A binder for this site faces a mixed chemical problem. The target, a restriction endonuclease domain-containing protein from Pseudomonadota, presents a largely hydrophobic helical surface beside acidic groups, arginines and exposed loop backbone. Covering such a surface strips water from its polar groups, which then need new partners. Every structure and binding effect described here is a computed prediction, and none is a measurement.

Target sequence: MFQLEVKRWLMEYRFPPSDGWNLTVDVDAMERANGGRHTAGKKEVAAVAEAALRSAGAHIVAHPVHGRADMVATKPGAPTFVIEVEGDSSRQKEQAMYSALGQLILSMGSADENIKYLLAVPDSKEWERQLLKIPARVKLQLGLEALLVSERGIRLV

Starting binder sequence: SFIEELIRALSRKPDRAARRMVRLLRALLRVIRRRRAAKGSGERKRLDRELARIQREIRRIARSDPAIREVFAEFTKEMIEDLEQEFDRSAQ

Co-folded model of the target and the binder:
Amino acid sequence: MFQLEVKRWLMEYRFPPSDGWNLTVDVDAMERANGGRHTAGKKEVAAVAEAALRSAGAHIVAHPVHGRADMVATKPGAPTFVIEVEGDSSRQKEQAMYSALGQLILSMGSADENIKYLLAVPDSKEWERQLLKIPARVKLQLGLEALLVSERGIRLV
Amino acid sequence: SFIEELIRALSRKPDRAARRMVRLLRALLRVIRRRRAAKGSGERKRLDRELARIQREIRRIARSDPAIREVFAEFTKEMIEDLEQEFDRSAQ
């Protein structure tokens, strides 16, 4: 499951605009497969996922304050969710997981509001193994949730 | 402290991407310190936009450069291990 697909399914199951979520999604050229070398069919899969995001009412734009995050979700009466997303790639999953977590940690020092942090990755045994390396007490202290995402649903780790 | 340690590790690497990342992390520290000291909402808002701009560039490099990704991942793993050890000491 590519990164843009993870963003789509996370929106559909956790942050649907139809349920009042204002969702911004940052999409770059690598996710659209517009640069470099990519597997066959990635452009088509990415285009389907981006179209689903737009059709549901997500704003394909970098957030003006949290523009370093992959997704930002807000709803009246709820905390702001600042979200890092990883998808399947040629990178080792452990490296991708810790690098994404490091990006979230760099963002935590500037929050003046009620913010929760999410790390979302594809629902697979290898990705689950990586997320389980984050101790539960550390997640609690960081205000972090770790999610496994598929086209069938979301599991909290 | 995490940012300062990351700067130190990256400063040992001679390549251009590492030098650019060090400059960005130092700028990030400067803006964080100014944001903490800021007294007016206008100044805070301007500094928040500057933080966002610097963080976007840091993220871009950390995602595209394998060596930078590796350093980020290693330091994040070490920080998680250090936090867990501190919890163990506090619980004893």

The binder is a 92-residue, four-helix minibinder. Each round makes replacements in the template, the best design so far, and is compared with it.

Problem: Binder Arg56, on helix 3, forms a salt bridge with target Asp26. What does R56K do?

Solution: It scores level with the template, which is kept. Lysine makes the same bridge, so either positive group seems to serve.

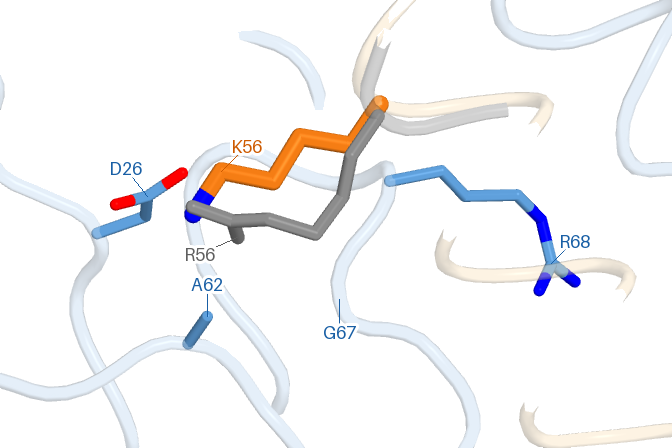
R56K beside target Asp26 and Arg68, with the old side chain gray, the new one orange and target residues blue. Dashes in these pictures mark polar contacts in a single prediction; some don't hold up in repeat predictions, and the text doesn't count them.

Problem: On binder helix 3, Arg44 grazes target Asp112, while Arg59 pairs with target Asp26 and Asp70 and hydrogen-bonds to the Arg68 backbone. Ala73, on helix 4, rests on target Gln95 and Tyr98. How does R44Y+R59Q+A73V fare?

Solution: The variant scores below the template and is dropped. Tyr44 has no lasting contact, Val73 retains only Tyr98, and Gln59 lies against target Gln103. Losing the charge that faces the acids is a likely cost, though no replacement is isolated.

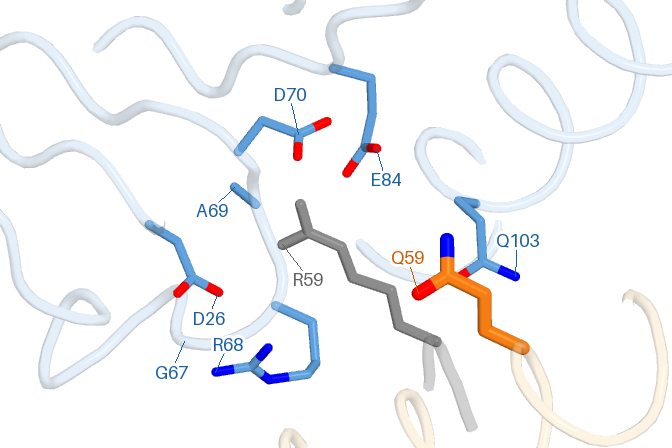
R59Q near target Asp26, Asp70 and Gln103.

Problem: Binder Leu83, on helix 4, sits against target Val138. What follows from L83V?

Solution: The score holds steady and leucine stays. The shorter valine only brushes Val138 and target Gln141, suggesting that this contact contributes little.

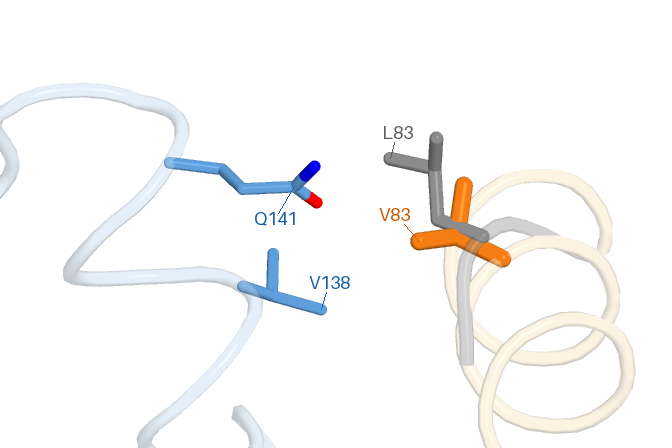
L83V with target Val138 and Gln141.

Problem: Binder Arg69, on helix 4, lies against target Gln95 and the similarly charged Arg91. What happens with R69F?

Solution: This design scores above the template and replaces it. Phe69 covers target Arg91, Gln95, Ala96 and Ser99, and binder Arg63 gains a backbone hydrogen bond to Arg91. The ring probably helps by removing charge repulsion while supplying a broad packing face.

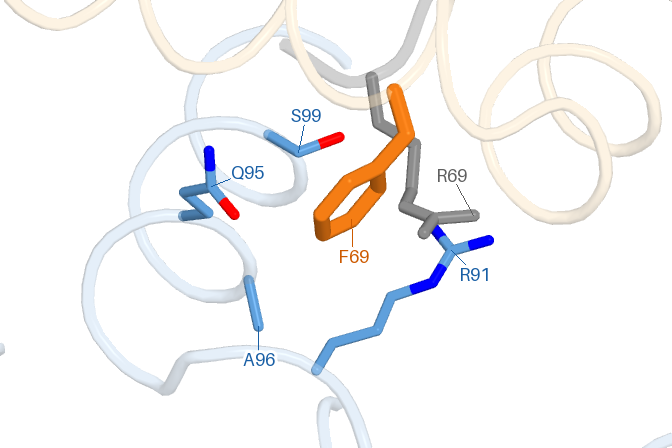
R69F among target Arg91, Gln95, Ala96 and Ser99.

Problem: Binder Arg63, on helix 3, bridges to target Asp70 and Glu84 and hydrogen-bonds to the Val85 backbone. How does R63K compare?

Solution: It scores about the same, so arginine remains. Lysine keeps the Asp70 bridge and the backbone bond to target Arg91, which apparently suffice.

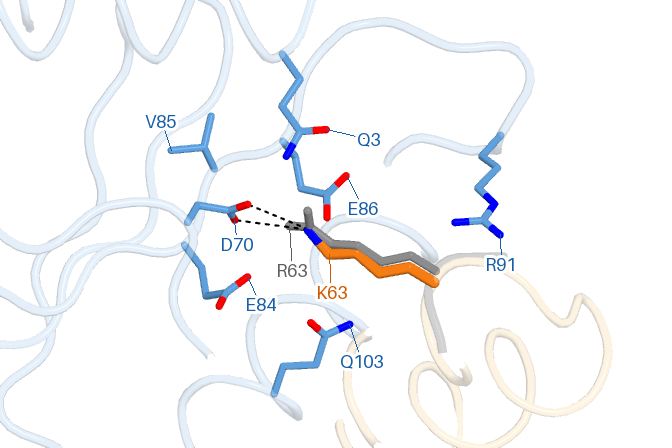
R63K near target Asp70, Glu84 and Arg91.

Problem: Binder Asp48, on helix 3, touches target Val65, Arg63 pairs with target Asp70 and Glu84, and Ala73 meets target Gln95 and Ser99. What comes of D48L+R63H+A73M?

Solution: It scores far below the template and is discarded. No reliable docked arrangement emerges, so new contacts cannot be read. Lost charge at 63 or crowding at 73 could contribute.

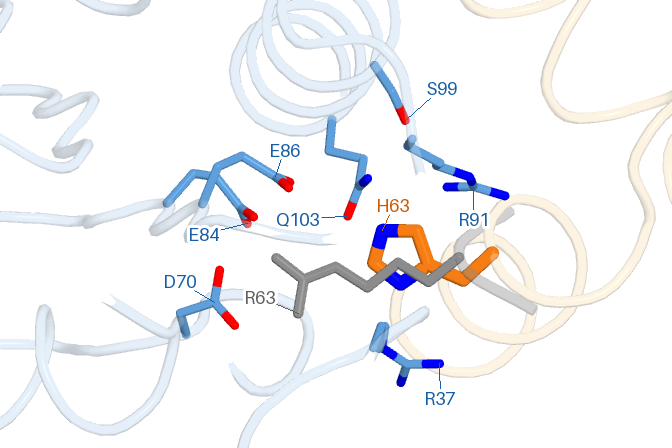
R63H with target Asp70, Glu84 and Arg91.

Problem: Binder Arg59 pairs with target Asp26, Asp70 and Glu84. On helix 4, Ile80 nestles against target Leu101, Pro135 and Val138, and Asp88 bridges to target Arg137. What about R59E+I80H+D88E?

Solution: The score falls far below that of the template, which stands. The model cannot place this binder with confidence. An acid facing acids and a polar ring in a hydrophobic patch are both plausible causes.

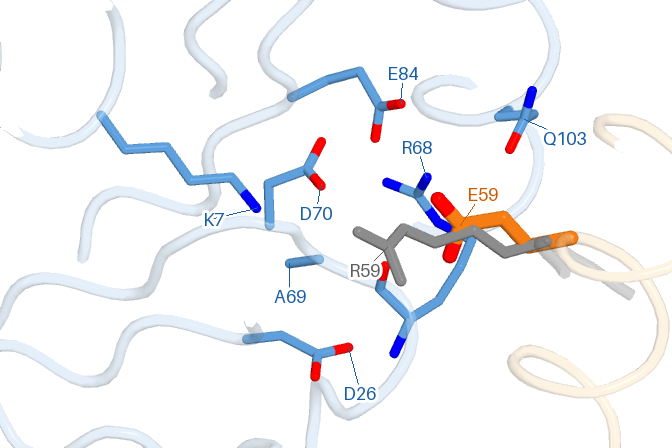
R59E with target Asp26, Asp70 and Glu84.

Problem: Binder Asp65, in the loop before helix 4, just reaches target Arg91. What is the effect of D65A?

Solution: Alanine scores below the template and is not kept. It makes no stable contact, and binder Arg63 loses its bridge to target Asp70. The contacts do not explain why, though the loop may shift.

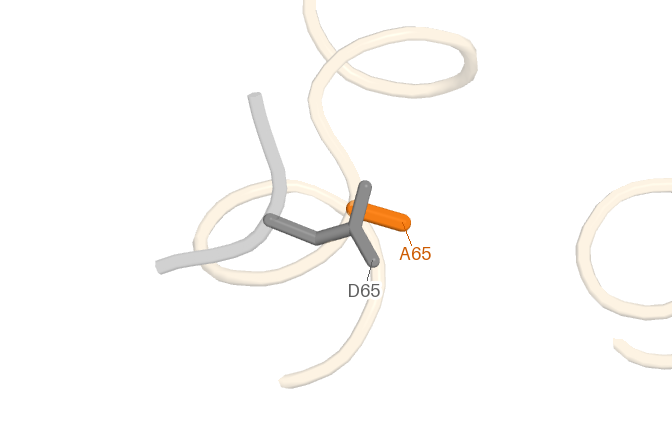
D65A, with no target residue close enough to be drawn.

Problem: Binder Ile32, on helix 2, has no consistent contact with the target. What does I32K do?

Solution: It scores above the template and is carried forward. Lys32 hydrogen-bonds to the backbone of target Leu106 and Met108, where a target helix ends. Carbonyls at a helix's C-terminal end lack their usual partners, so a long, positive donor probably suits them.

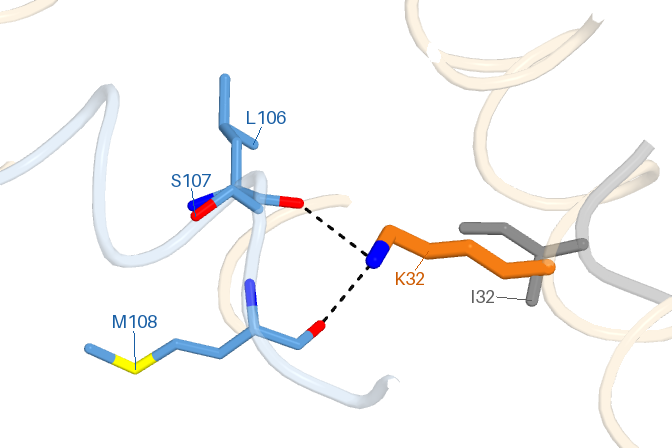
I32K beside target Leu106, Ser107 and Met108.

Problem: Binder Gln55, on helix 3, leans on target Arg68 and Leu106. Does Q55L change anything?

Solution: The two designs score alike, and glutamine stays. Leucine keeps both contacts and adds target Ser107, so packing here seems to matter more than polarity.

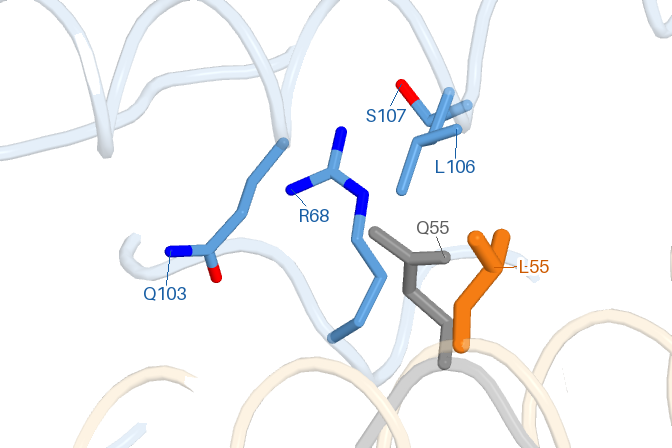
Q55L with target Arg68, Leu106 and Ser107.

Problem: Binder Leu28, on helix 2, skims target Leu106, and Leu83 skims target Val138. Arg44 now bridges to target Asp112, and Arg63 to target Asp70 and Glu84. How does L28A+R44F+R63E+L83I fare?

Solution: The combination scores below the template and is set aside. Ala28 loses contact, while Phe44 meets target Ala111 and Ile83 meets Val138. Glu63 finds target Arg37 but lies near target Asp28 and Glu86. Repulsion and the lost bridges probably outweigh the new contacts.

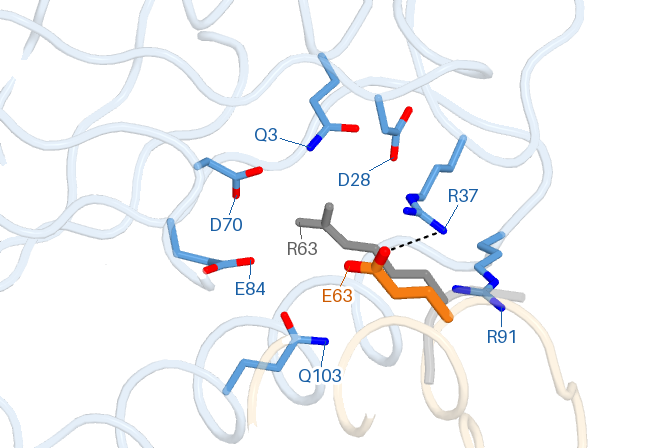
R63E near target Asp28, Arg37, Asp70 and Glu84.

Problem: Binder Phe2, on helix 1, covers target Ile105 and Leu106. Arg35, on helix 2, pairs with target Asp112, and Phe69 covers target Arg91, Gln95, Ala96 and Ser99. What follows from F2H+R35Y+F69D?

Solution: The template is retained, as the variant scores below it. His2 disengages and Tyr35 trades the bridge for target Ser110. Asp69 bridges to Arg91 and hydrogen-bonds to Gln95 and Ser99, but these bonds may not repay the aromatic packing lost at 2 and 69.

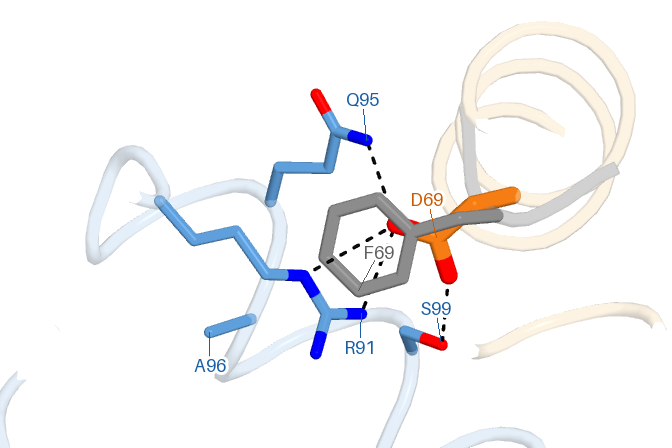
F69D among target Arg91, Gln95, Ala96 and Ser99.

Problem: Binder Leu25, on helix 2, touches target Leu106, and Gln55 touches target Arg68 and Leu106. Arg56 bridges to target Asp26 and bonds to the Gly67 backbone. What happens with L25A+Q55K+R56H?

Solution: This set scores below the template and goes no further. Ala25 loses contact, Lys55 scarcely reaches Leu106, and His56 merely rests on Arg68. Binder Lys32 also loses its bond to Leu106, and Arg59 its bridge to Asp26, so the cost is probably shared.

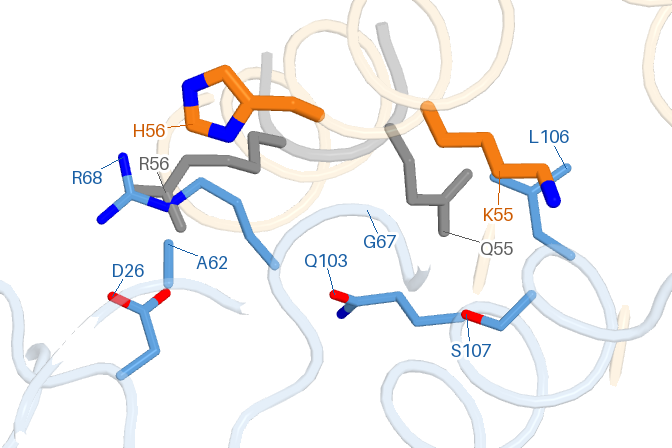
Q55K and R56H near target Asp26, Arg68 and Leu106.

Problem: Binder Ile3, on helix 1, meets target Leu106, and Phe69 covers the patch around target Ala96. On helix 4, binder Glu84 contacts target Pro135 and Arg137, and Phe87 lies across target Arg137, Val138 and Gln141. How does I3N+F69L+E84R+F87D compare?

Solution: It scores below the template and is not adopted. Asn3 hardly touches Leu106, and Leu69 retains only target Arg91 and Ser99. Arg84 bonds to the target Lys133 backbone, while Asp87 bridges to Arg137 but leaves Val138 and Gln141. Reduced hydrophobic coverage is a likely explanation.

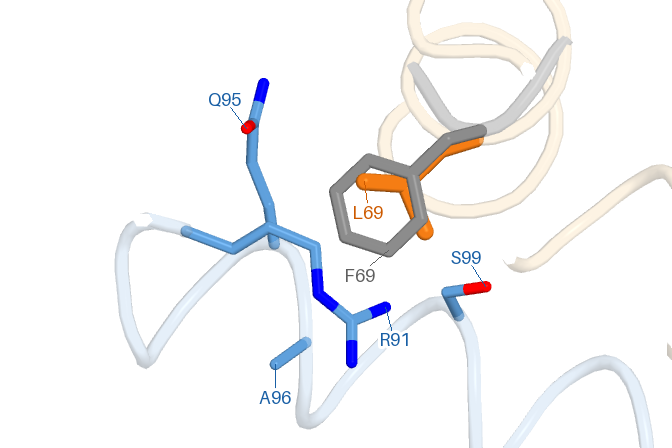
F69L with target Arg91, Gln95, Ala96 and Ser99.

Problem: Binder Ala52, on helix 3, brushes the target loop from Pro64 to Arg68. Arg59 pairs with target Asp26 and Glu84, and Ser90, in the tail, has no regular partner. What does A52D+R59K+S90P do?

Solution: It scores above the template, and all these replacements carry forward. Asp52 fits against target Val65, His66 and Gly67, bonds to the Gly67 and Arg68 backbone, and bridges to Arg68. Lys59 pairs with target Asp70 and Glu84, while Pro90 stays clear. The loop anchor plausibly outweighs binder Arg56 losing its bridge to Asp26, although Asp52 is not tested alone.

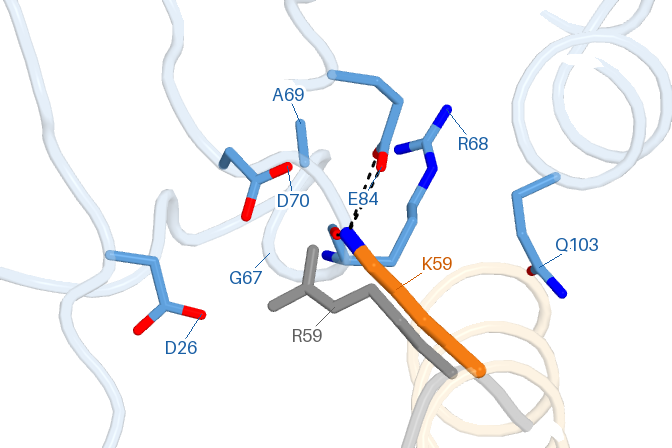
R59K near target Arg68, Asp70 and Glu84.

Problem: In this template, binder Ser1 at the N-terminus, Asp65 in its loop, and Phe75 and Met79 on helix 4 all lack persistent target contacts. What comes of S1G+D65S+F75Q+M79H?

Solution: Scoring above the template, this design takes its place. Among the new residues only His79 reaches the target, grazing Ile105. Elsewhere, binder Thr76 gains a bond to the target Tyr98 backbone, Phe2 meets target Gly102 and Leu83 meets target Val138, while other contacts lapse. The helices may settle differently, but the contacts give no clear explanation.

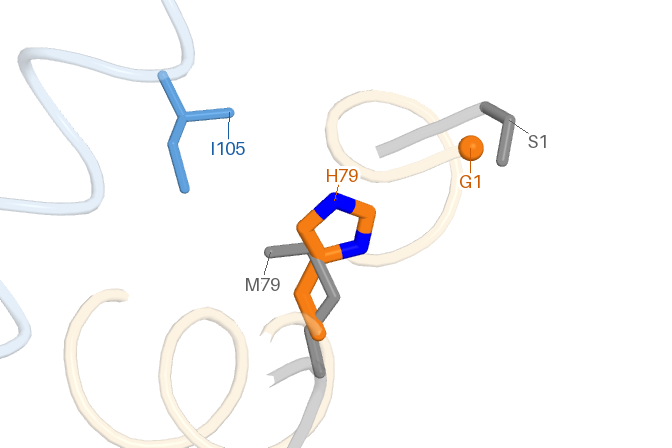
M79H and S1G, with target Ile105.

Problem: Binder Arg49, on helix 3, skims target Pro64, and Asp52 grips the loop at target Gly67 and Arg68. On helix 4, Glu70 skims target Gln95 and Leu83 rests on target Val138. How does R49H+D52E+E70Q+L83P fare?

Solution: The variant scores below the template, which is kept. His49 and Gln70 remain marginal. Glu52 only touches Gly67, without the hydrogen bonds or bridge, and Pro83 leaves Val138. Glutamate may be too long for the loop, and proline may distort helix 4.

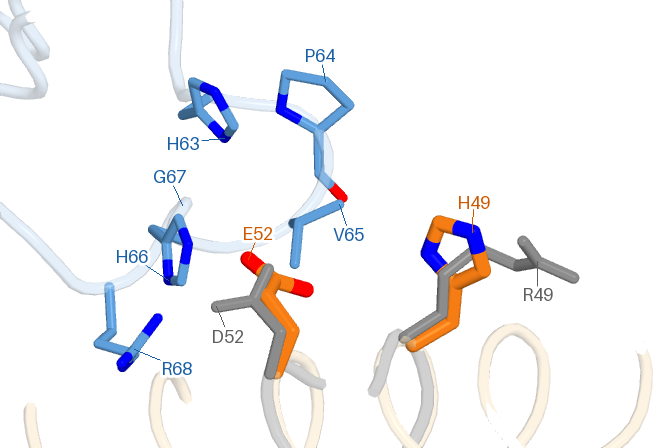
D52E and R49H beside target Pro64, Gly67 and Arg68.

Problem: Binder Ile80 fills the patch formed by target Leu101, Pro135 and Val138. What is the effect of I80V?

Solution: It scores on a par with the template, and isoleucine stays. Valine touches the patch only lightly, so a slightly smaller hydrophobic group appears to be tolerated.

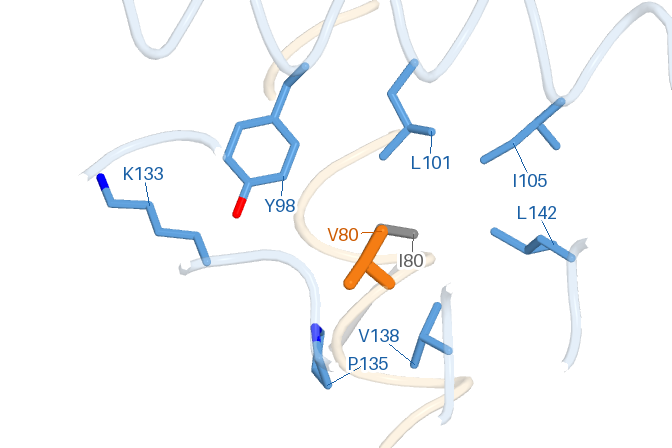
I80V among target Leu101, Pro135 and Val138.

The best design overall combines R69F, I32K, A52D+R59K+S90P and S1G+D65S+F75Q+M79H. It scores far above the start, with a confidently predicted interface.

Final binder sequence: GFIEELIRALSRKPDRAARRMVRLLRALLRVKRRRRAAKGSGERKRLDRELDRIQREIKRIARSSPAIFEVFAEQTKEHIEDLEQEFDRPAQ

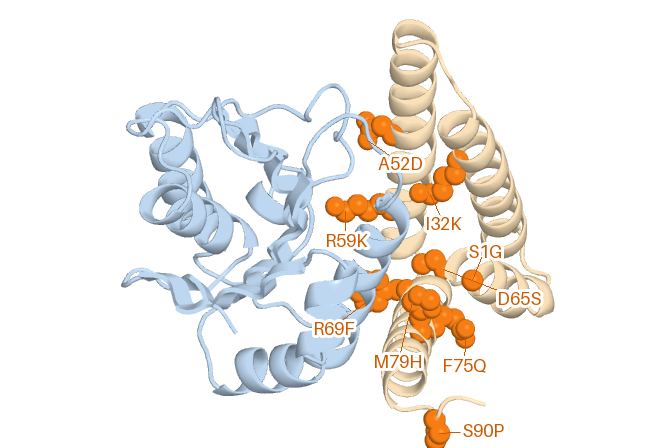
The final complex, with the target pale blue, the binder pale orange and side chains that differ from the start as orange spheres.

The predictions favor a binder that lays hydrophobic side chains along the target's helices: Phe2, Ile3 and Phe72 around target Leu106, and Ile80 and Phe87 around target Val138. The clearest individual gains come from an aromatic ring at binder position 69, against target Arg91 and Ala96, and a lysine at 32, reaching the backbone of target Leu106 and Met108.

At the polar part of the site, the models favor arginine or lysine at binder positions 59 and 63, facing the acidic cluster around target Asp70, and a short aspartate at 52 for the Gly67–Arg68 loop. Positions 55, 56, 80 and 83 tolerate modest changes. The predictions argue against acids at 59 or 63, proline within helix 4, and exchanging hydrophobic coverage for polar contacts, although each of these warnings rests on replacements made in combination.